The target was arsenate reductase from Bacteroidota.

Target sequence: MITLLHNPACSKSSCAMDYSLQFPGLAIQTRWYVQDPLSKTELQELVQKLQLPAREIVRITEKDFIAQFGTETLDEETYLDILVQQPQFLQRPILIDGNTAFIGRPPELILDYLSAKAQA

Starting minibinder: PPNFTPEQLEELEDIRIAMRNLIRLLGNLTRLAREGGEDTGAERRVAIRHIRRTMERFRRVMQ

Modelled complex:
């Protein structure tokens, strides 16, 4: 089961969604993470699968983020708490496949990944 | 040019994310190679294509 963390308001996320539709033989589910936010436990699992600091899954350069939290590096737990309360700051799209995950930017990486998965 | 435009700054952030993905792709290749997999050809082509595209994006934004 492949999960695509998606925000329909984001063009790169929508591009990844369009790529996923090209592979009907793959079991792909979409999670609209703004309408259906990840819990803190789910975010902790995501960070573990990505093997990245939590800061890397937050849109820290967004003007609304900077206005609320500044530009200094925050604690790991603080980034996760922000994403629990304000899921719109999650970096997107994200592909999760079992114990692996990556940020699908550029979205062609999602196309490449799904193409390889379909051929396996 | 004296300063990056907002569009160029967004591109720089996407290039940074793309470079992080390159590190991840190379890590996957190394793991597959160590596990004795013969099926690294597709992963090699993806990595090469991604490196080339990312470097061209970088060159364009830095001009």
């Amino acid at each position: 089961m492949i999960t695509l963390l998606h925000n329909p308001a984001c063009s790169k996320s929508s591009c990844a969604m369009d790529y996923s539709l090209q592979f009907p033989g793959l079991a792909i589910q979409t999670r609209w993470y703004v309408q259906d936010p990840l819990s803190k436990t789910e975010l902790q699992e995501l960070v573990q699968k990505l093997q990245l600091p939590a800061r890397e899954i937050v849109r820290i350069t967004e003007k609304d983020f900077i206005a609320q939290f500044g530009t200094e590096t925050l604690d790991e737990e603080t980034y996760l708490d922000i994403l629990v309360q304000q899921p719109q700051f999650l970096q997107r799209p994200i592909l999760i496949d079992g114990n692996t995950a990556f940020i699908g930017r550029p979205p062609e990486l999602i196309l490449d990944y799904l193409s390889a998965k379909a051929q396996a | 040019p004296p300063n990056f435009t907002p569009e160029q700054l967004e591109e720089l952030e996407d290039i940074r994310i793309a470079m992080r993905n390159l590190i991840r792709l190379l890590g996957n290749l190394t793991r597959l190679a160590r596990e004795g997999g013969e099926d690294t050809g597709a992963e090699r082509r993806v990595a090469i294509r991604h490196i080339r595209r990312t470097m061209e994006r970088f060159r364009r934004v830095m001009q």

All structures and outcomes here were computed from models of the interface, not measured.

The first variant, A18R, ranked higher than the starting design. Ala18, on the binder's first helix, had only grazed the target's Arg105 and Pro106, whereas the longer arginine packed against Pro106. The binder also shifted, bringing its Leu22 onto target Leu109 but breaking its Asp14 salt bridge to target Arg105, so the gain may not have been purely local. This variant became the incumbent.

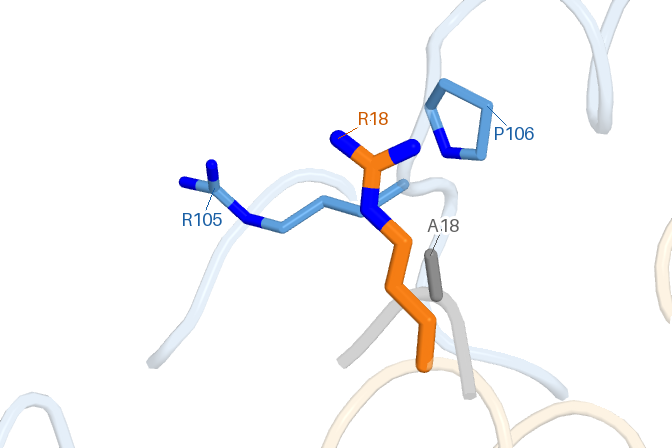
A18R beside Arg105 and Pro106, with the old side chain in gray, the new one in orange and target residues in blue. In every panel, a dashed line is a polar contact in that particular model; only those that persist from model to model count as bonds in the text.

E43K, on the second helix, ranked far lower than the incumbent. The glutamate had lain against the target's Tyr113 and Lys117 and formed a salt bridge with the latter. Lysine made no lasting contact, and the binder moved. Repulsion from Lys117 probably contributed.

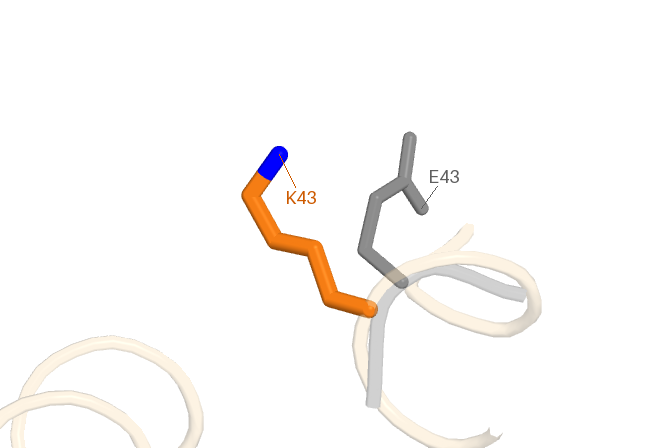
E43K, with the old binder laid onto the new pose.

R18L+H50E was expected to be a much weaker binder. In the incumbent, Arg18 rested on target Pro106, while His50 on the second helix packed against target Glu108 and Leu109 and hydrogen-bonded to Asp112. The variant could not be placed reliably. A glutamate between acidic residues looked unfavorable, but either swap could have been responsible.

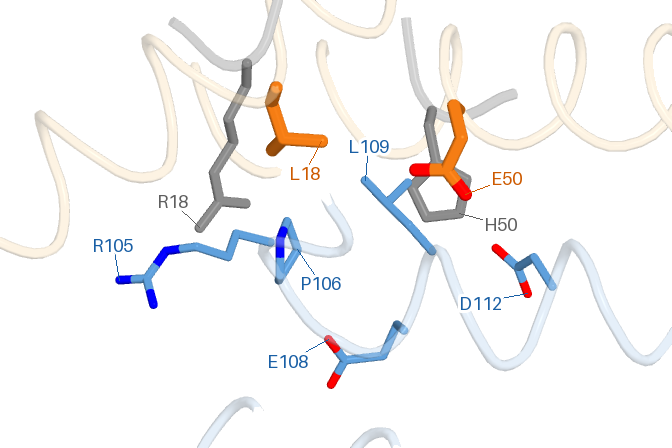
R18L+H50E with target Arg105, Pro106, Glu108, Leu109 and Asp112.

With H50T alone, the design ranked far lower and had no dependable binding mode. Threonine can hydrogen-bond, but it was probably too short to reach target Asp112 while covering Glu108 and Leu109 as the histidine ring had.

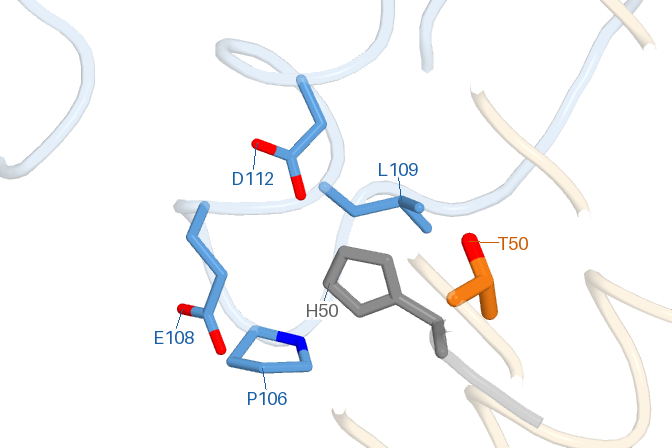
H50T near target Pro106, Glu108, Leu109 and Asp112.

R31T+H50V also ranked far lower, and its position on the target was uncertain. The binder's Arg31, on the first helix, had only brushed target Asn99, while valine could not replace the histidine's hydrogen bond to target Asp112. Given the H50T result, losing His50 was the likelier cause, though this pair did not isolate it.

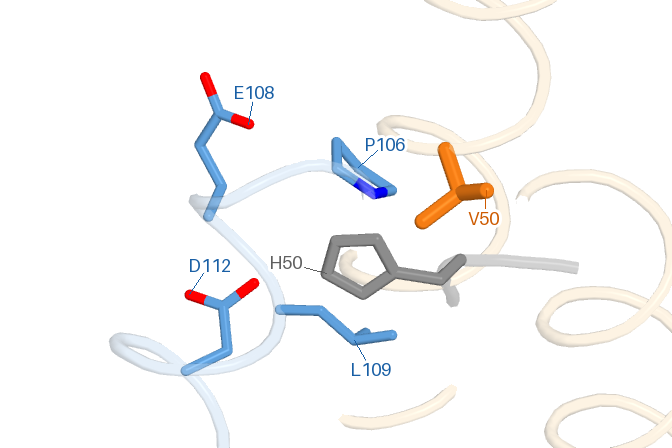
H50V near target Pro106, Glu108, Leu109 and Asp112.

L32A was expected to be a stronger binder and was carried forward. Trimming this first-helix leucine removed its contact with target Thr100, while the binder's Arg20 and Ala42 gained packing against target Glu56 and Ala116, respectively. The smaller side chain may have let the helices settle better elsewhere.

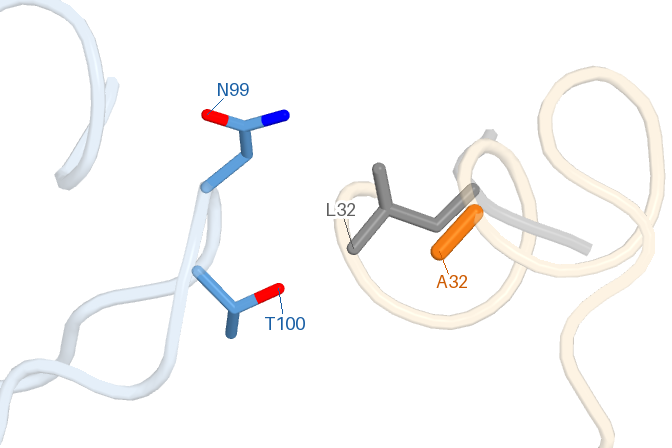
L32A next to target Asn99 and Thr100.

E43V ranked far below the new incumbent. Valine still touched the target's Tyr113 and Lys117, as glutamate had, but the binder lost its Arg16 salt bridge to target Glu56 and its Ala42 contact with target Ala116. A short, beta-branched residue may have kept the local packing only at the expense of the wider fit.

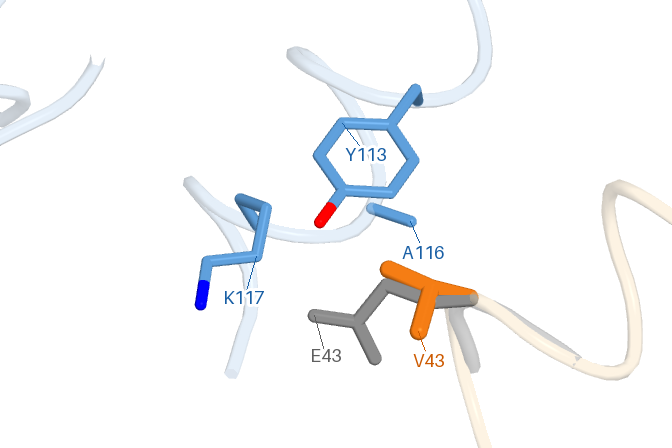
E43V with target Tyr113, Ala116 and Lys117.

The A42F swap gave what was expected to be a much weaker binder. On the second helix, phenylalanine kept alanine's contact with target Ala116 and also reached Gln119. The contacts did not explain the drop, and touching more of the target was evidently no guarantee of improvement.

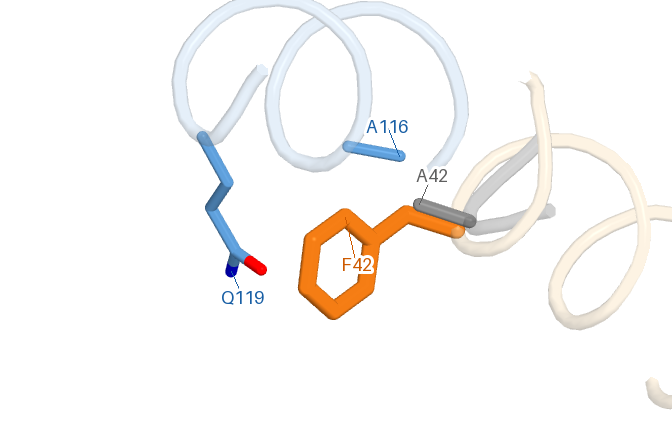
A42F beside target Ala116 and Gln119.

R18L+V46R ranked far lower. It replaced the binder's Arg18, which lay on target Pro106, and its second-helix Val46, which lay on target Asp112, and no convincing complex emerged. Arginine might seem a natural partner for that aspartate, but its effect could not be separated from that of R18L.

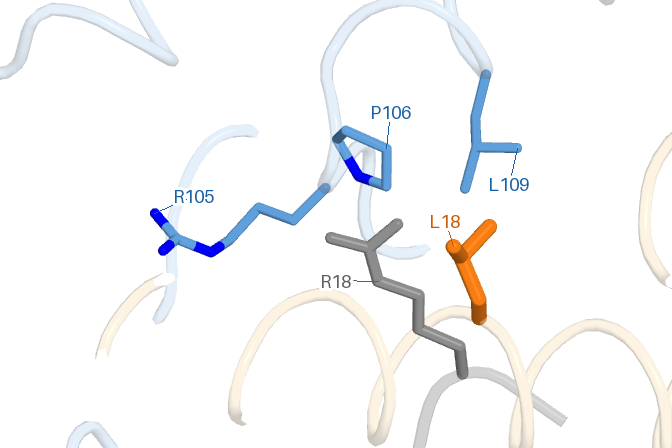
R18L with target Arg105, Pro106 and Leu109.

N21I, in the middle of the first helix, ranked far lower too. Asparagine had packed against target Ile103 and hydrogen-bonded to its backbone. Isoleucine's side chain cannot make that bond, which may be why the model found no trustworthy placement for this variant.

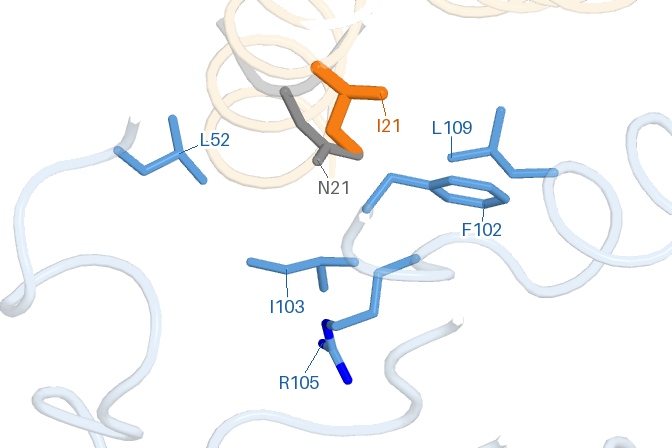
N21I among target Leu52, Phe102, Ile103, Arg105 and Leu109.

E43D was expected to bind much more weakly, and how it would sit on the target was unclear. Aspartate keeps the charge but is a methylene shorter and less comfortable in a helix. Negative charge alone apparently could not stand in for glutamate's packing against target Tyr113 and Lys117.

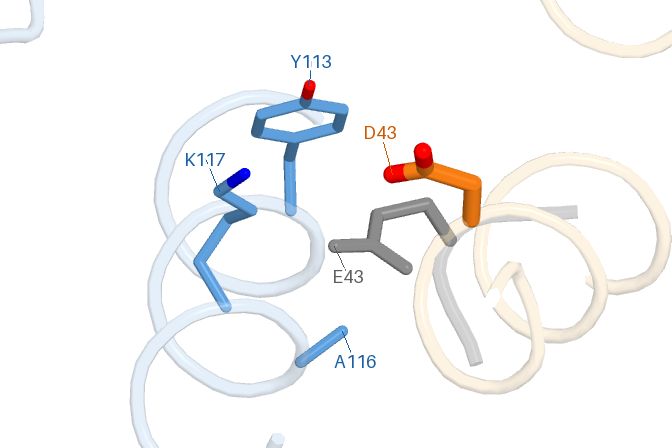
E43D laid onto the earlier design's pose, with target Tyr113, Ala116 and Lys117.

R18H fell far below the incumbent in the ranking. Arginine had packed against target Pro106, whereas the histidine variant had no well-defined docking position. The shorter, stiffer side chain may have lacked the reach needed for this target loop.

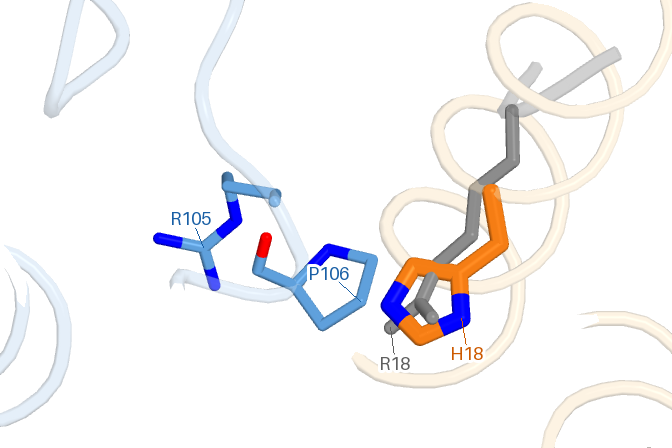
R18H beside target Arg105 and Pro106.

E43L ranked higher and became the incumbent. Leucine kept the contacts with target Tyr113 and Lys117 and added Ala116, which the binder's Ala42 no longer touched. Together with the lysine, valine and aspartate results, this suggested a site that rewarded nonpolar packing of a particular size and shape and did not need a salt bridge.

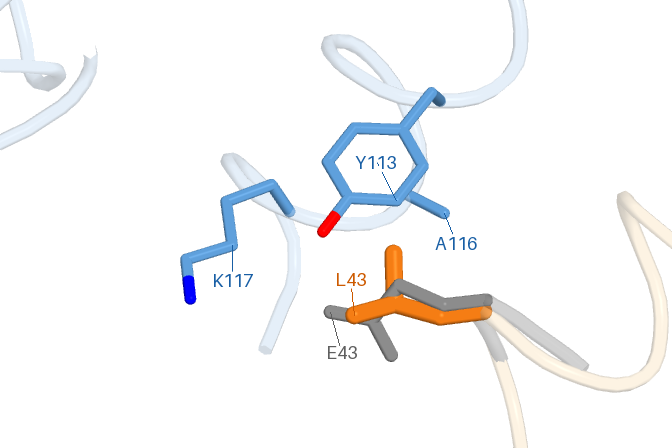
E43L with target Tyr113, Ala116 and Lys117.

G36R, at the end of the first helix, was expected to be a much weaker binder. Glycine had made no consistent contact, and arginine merely skimmed target Asn99, so the contacts explained little. Glycine may have allowed a backbone shape needed for the turn between the helices.

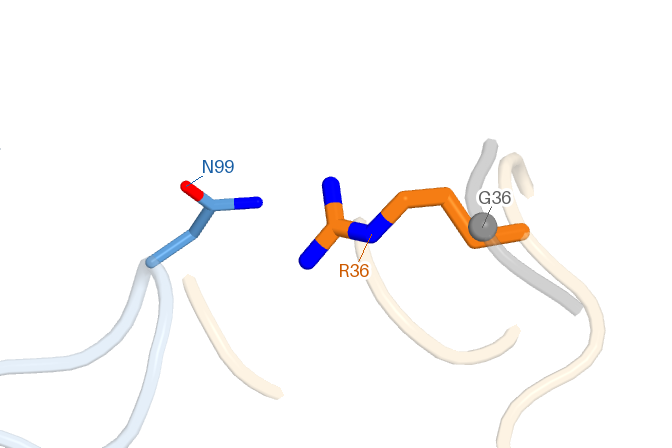
G36R near target Asn99.

R20L ranked about level with the incumbent and was not kept. On the first helix, arginine had packed against target Leu52, Pro53 and Glu56, forming a salt bridge with the last. Leucine retained only the packing against Leu52 and Glu56, so that bridge appeared dispensable.

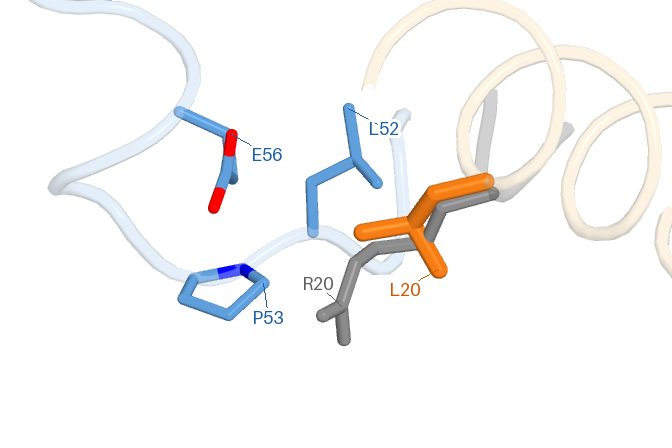
R20L with target Leu52, Pro53 and Glu56.

With V46L, the design ranked far lower. Leucine kept valine's contact with target Asp112 and added Tyr113, but the binder shifted, losing its Arg16 salt bridge to target Glu56 and its Arg20 packing against target Leu52 and Glu56. The extra bulk may have levered the first helix out of position.

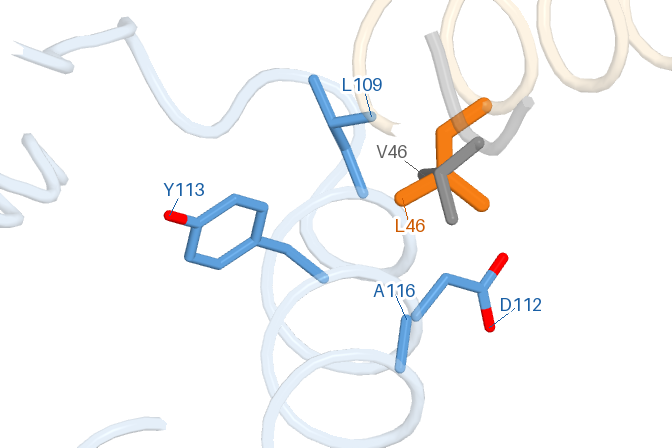
V46L among target Leu109, Asp112, Tyr113 and Ala116.

R20L+N21S was expected to be a stronger binder, and both swaps were kept. Serine preserved asparagine's packing and backbone hydrogen bond with target Ile103, while leucine only grazed target Leu52 and Glu56. The binder's Glu13 gained contact with target Thr61, and its Ile17 with target Glu56 and Ile103, although its Arg18 left target Pro106. Since R20L alone had been neutral, serine probably made the difference, perhaps by allowing a closer approach, but it was never tried without Leu20.

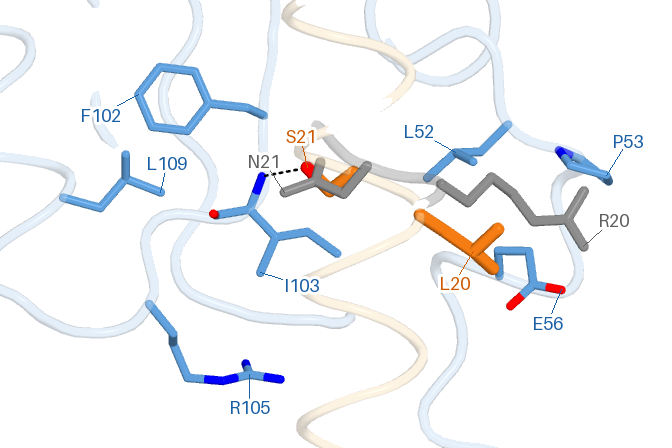
R20L+N21S with target Leu52, Pro53, Glu56, Phe102, Ile103, Arg105 and Leu109.

L22I ranked far lower than this incumbent. The first-helix leucine had rested on target Leu109, and its beta-branched isomer lost that contact. The binder moved, and its Asp14 and Arg16 lost their salt bridges to target Arg105 and Glu56. Shape seemed to matter here beyond hydrophobicity.

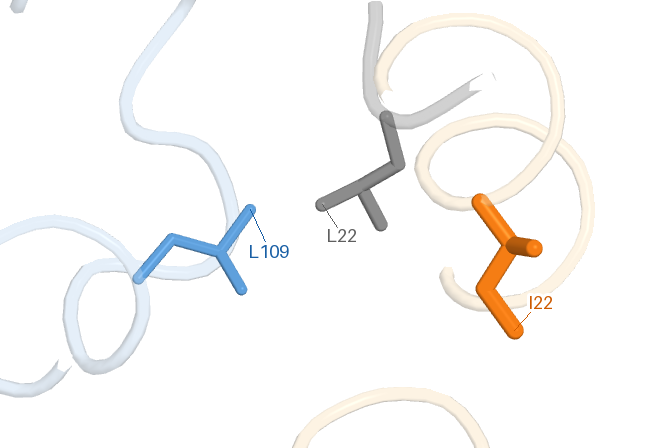
L22I beside target Leu109.

V46L, now on the background containing Leu20 and Ser21, ranked lower. Valine's packing against target Asp112 gave way to glancing contacts with Leu109, Asp112, Tyr113 and Ala116. The binder's Leu43 lost target Ala116, and its Arg18 regained target Pro106 but came close to the like-charged Arg105. Leucine again seemed too large for the site.

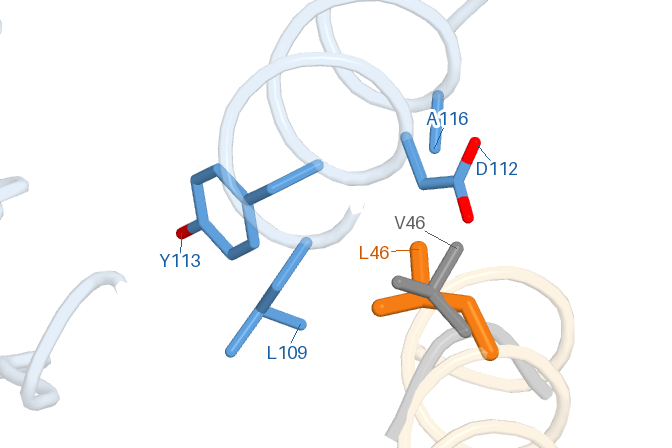
V46L with target Leu109, Asp112, Tyr113 and Ala116.

The best design overall carried A18R+R20L+N21S+L32A+E43L. It ranked far higher than the start, and its interface was predicted with confidence.

Final sequence: PPNFTPEQLEELEDIRIRMLSLIRLLGNLTRAAREGGEDTGALRRVAIRHIRRTMERFRRVMQ

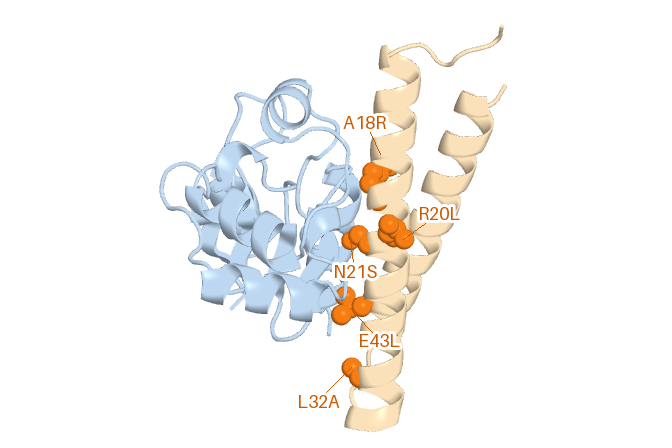
The whole final complex, with the target in pale blue, the binder in pale orange and side chains that differ from the start as orange spheres.

On the binder's first helix, the predictions favored a small polar side chain at position 21 to hydrogen-bond with the backbone of target Ile103. Around it, binder Ile17, Leu22 and Leu25 supplied nonpolar packing against target Ile103, Leu109 and Phe102, respectively. Binder Asp14 and Arg16 paired with target Arg105 and Glu56, and binder Arg24 bonded to the backbone of target Gln51, though none of these was varied. Arginine did best at position 18, beside the target's Arg105 and Pro106, while position 20 tolerated leucine and position 32 did better with alanine.

On the second helix, they favored leucine at 43 against target Tyr113, Ala116 and Lys117, a compact valine at 46, and histidine at 50 to cover target Glu108 and Leu109 and hydrogen-bond to Asp112. That aspartate also paired with binder Arg49 and Arg53. They argued against removing the hydrogen-bonding groups at binder positions 21 and 50, adding bulk at 42 or 46, and putting isoleucine at 22, arginine at 36, or lysine, valine or aspartate at 43.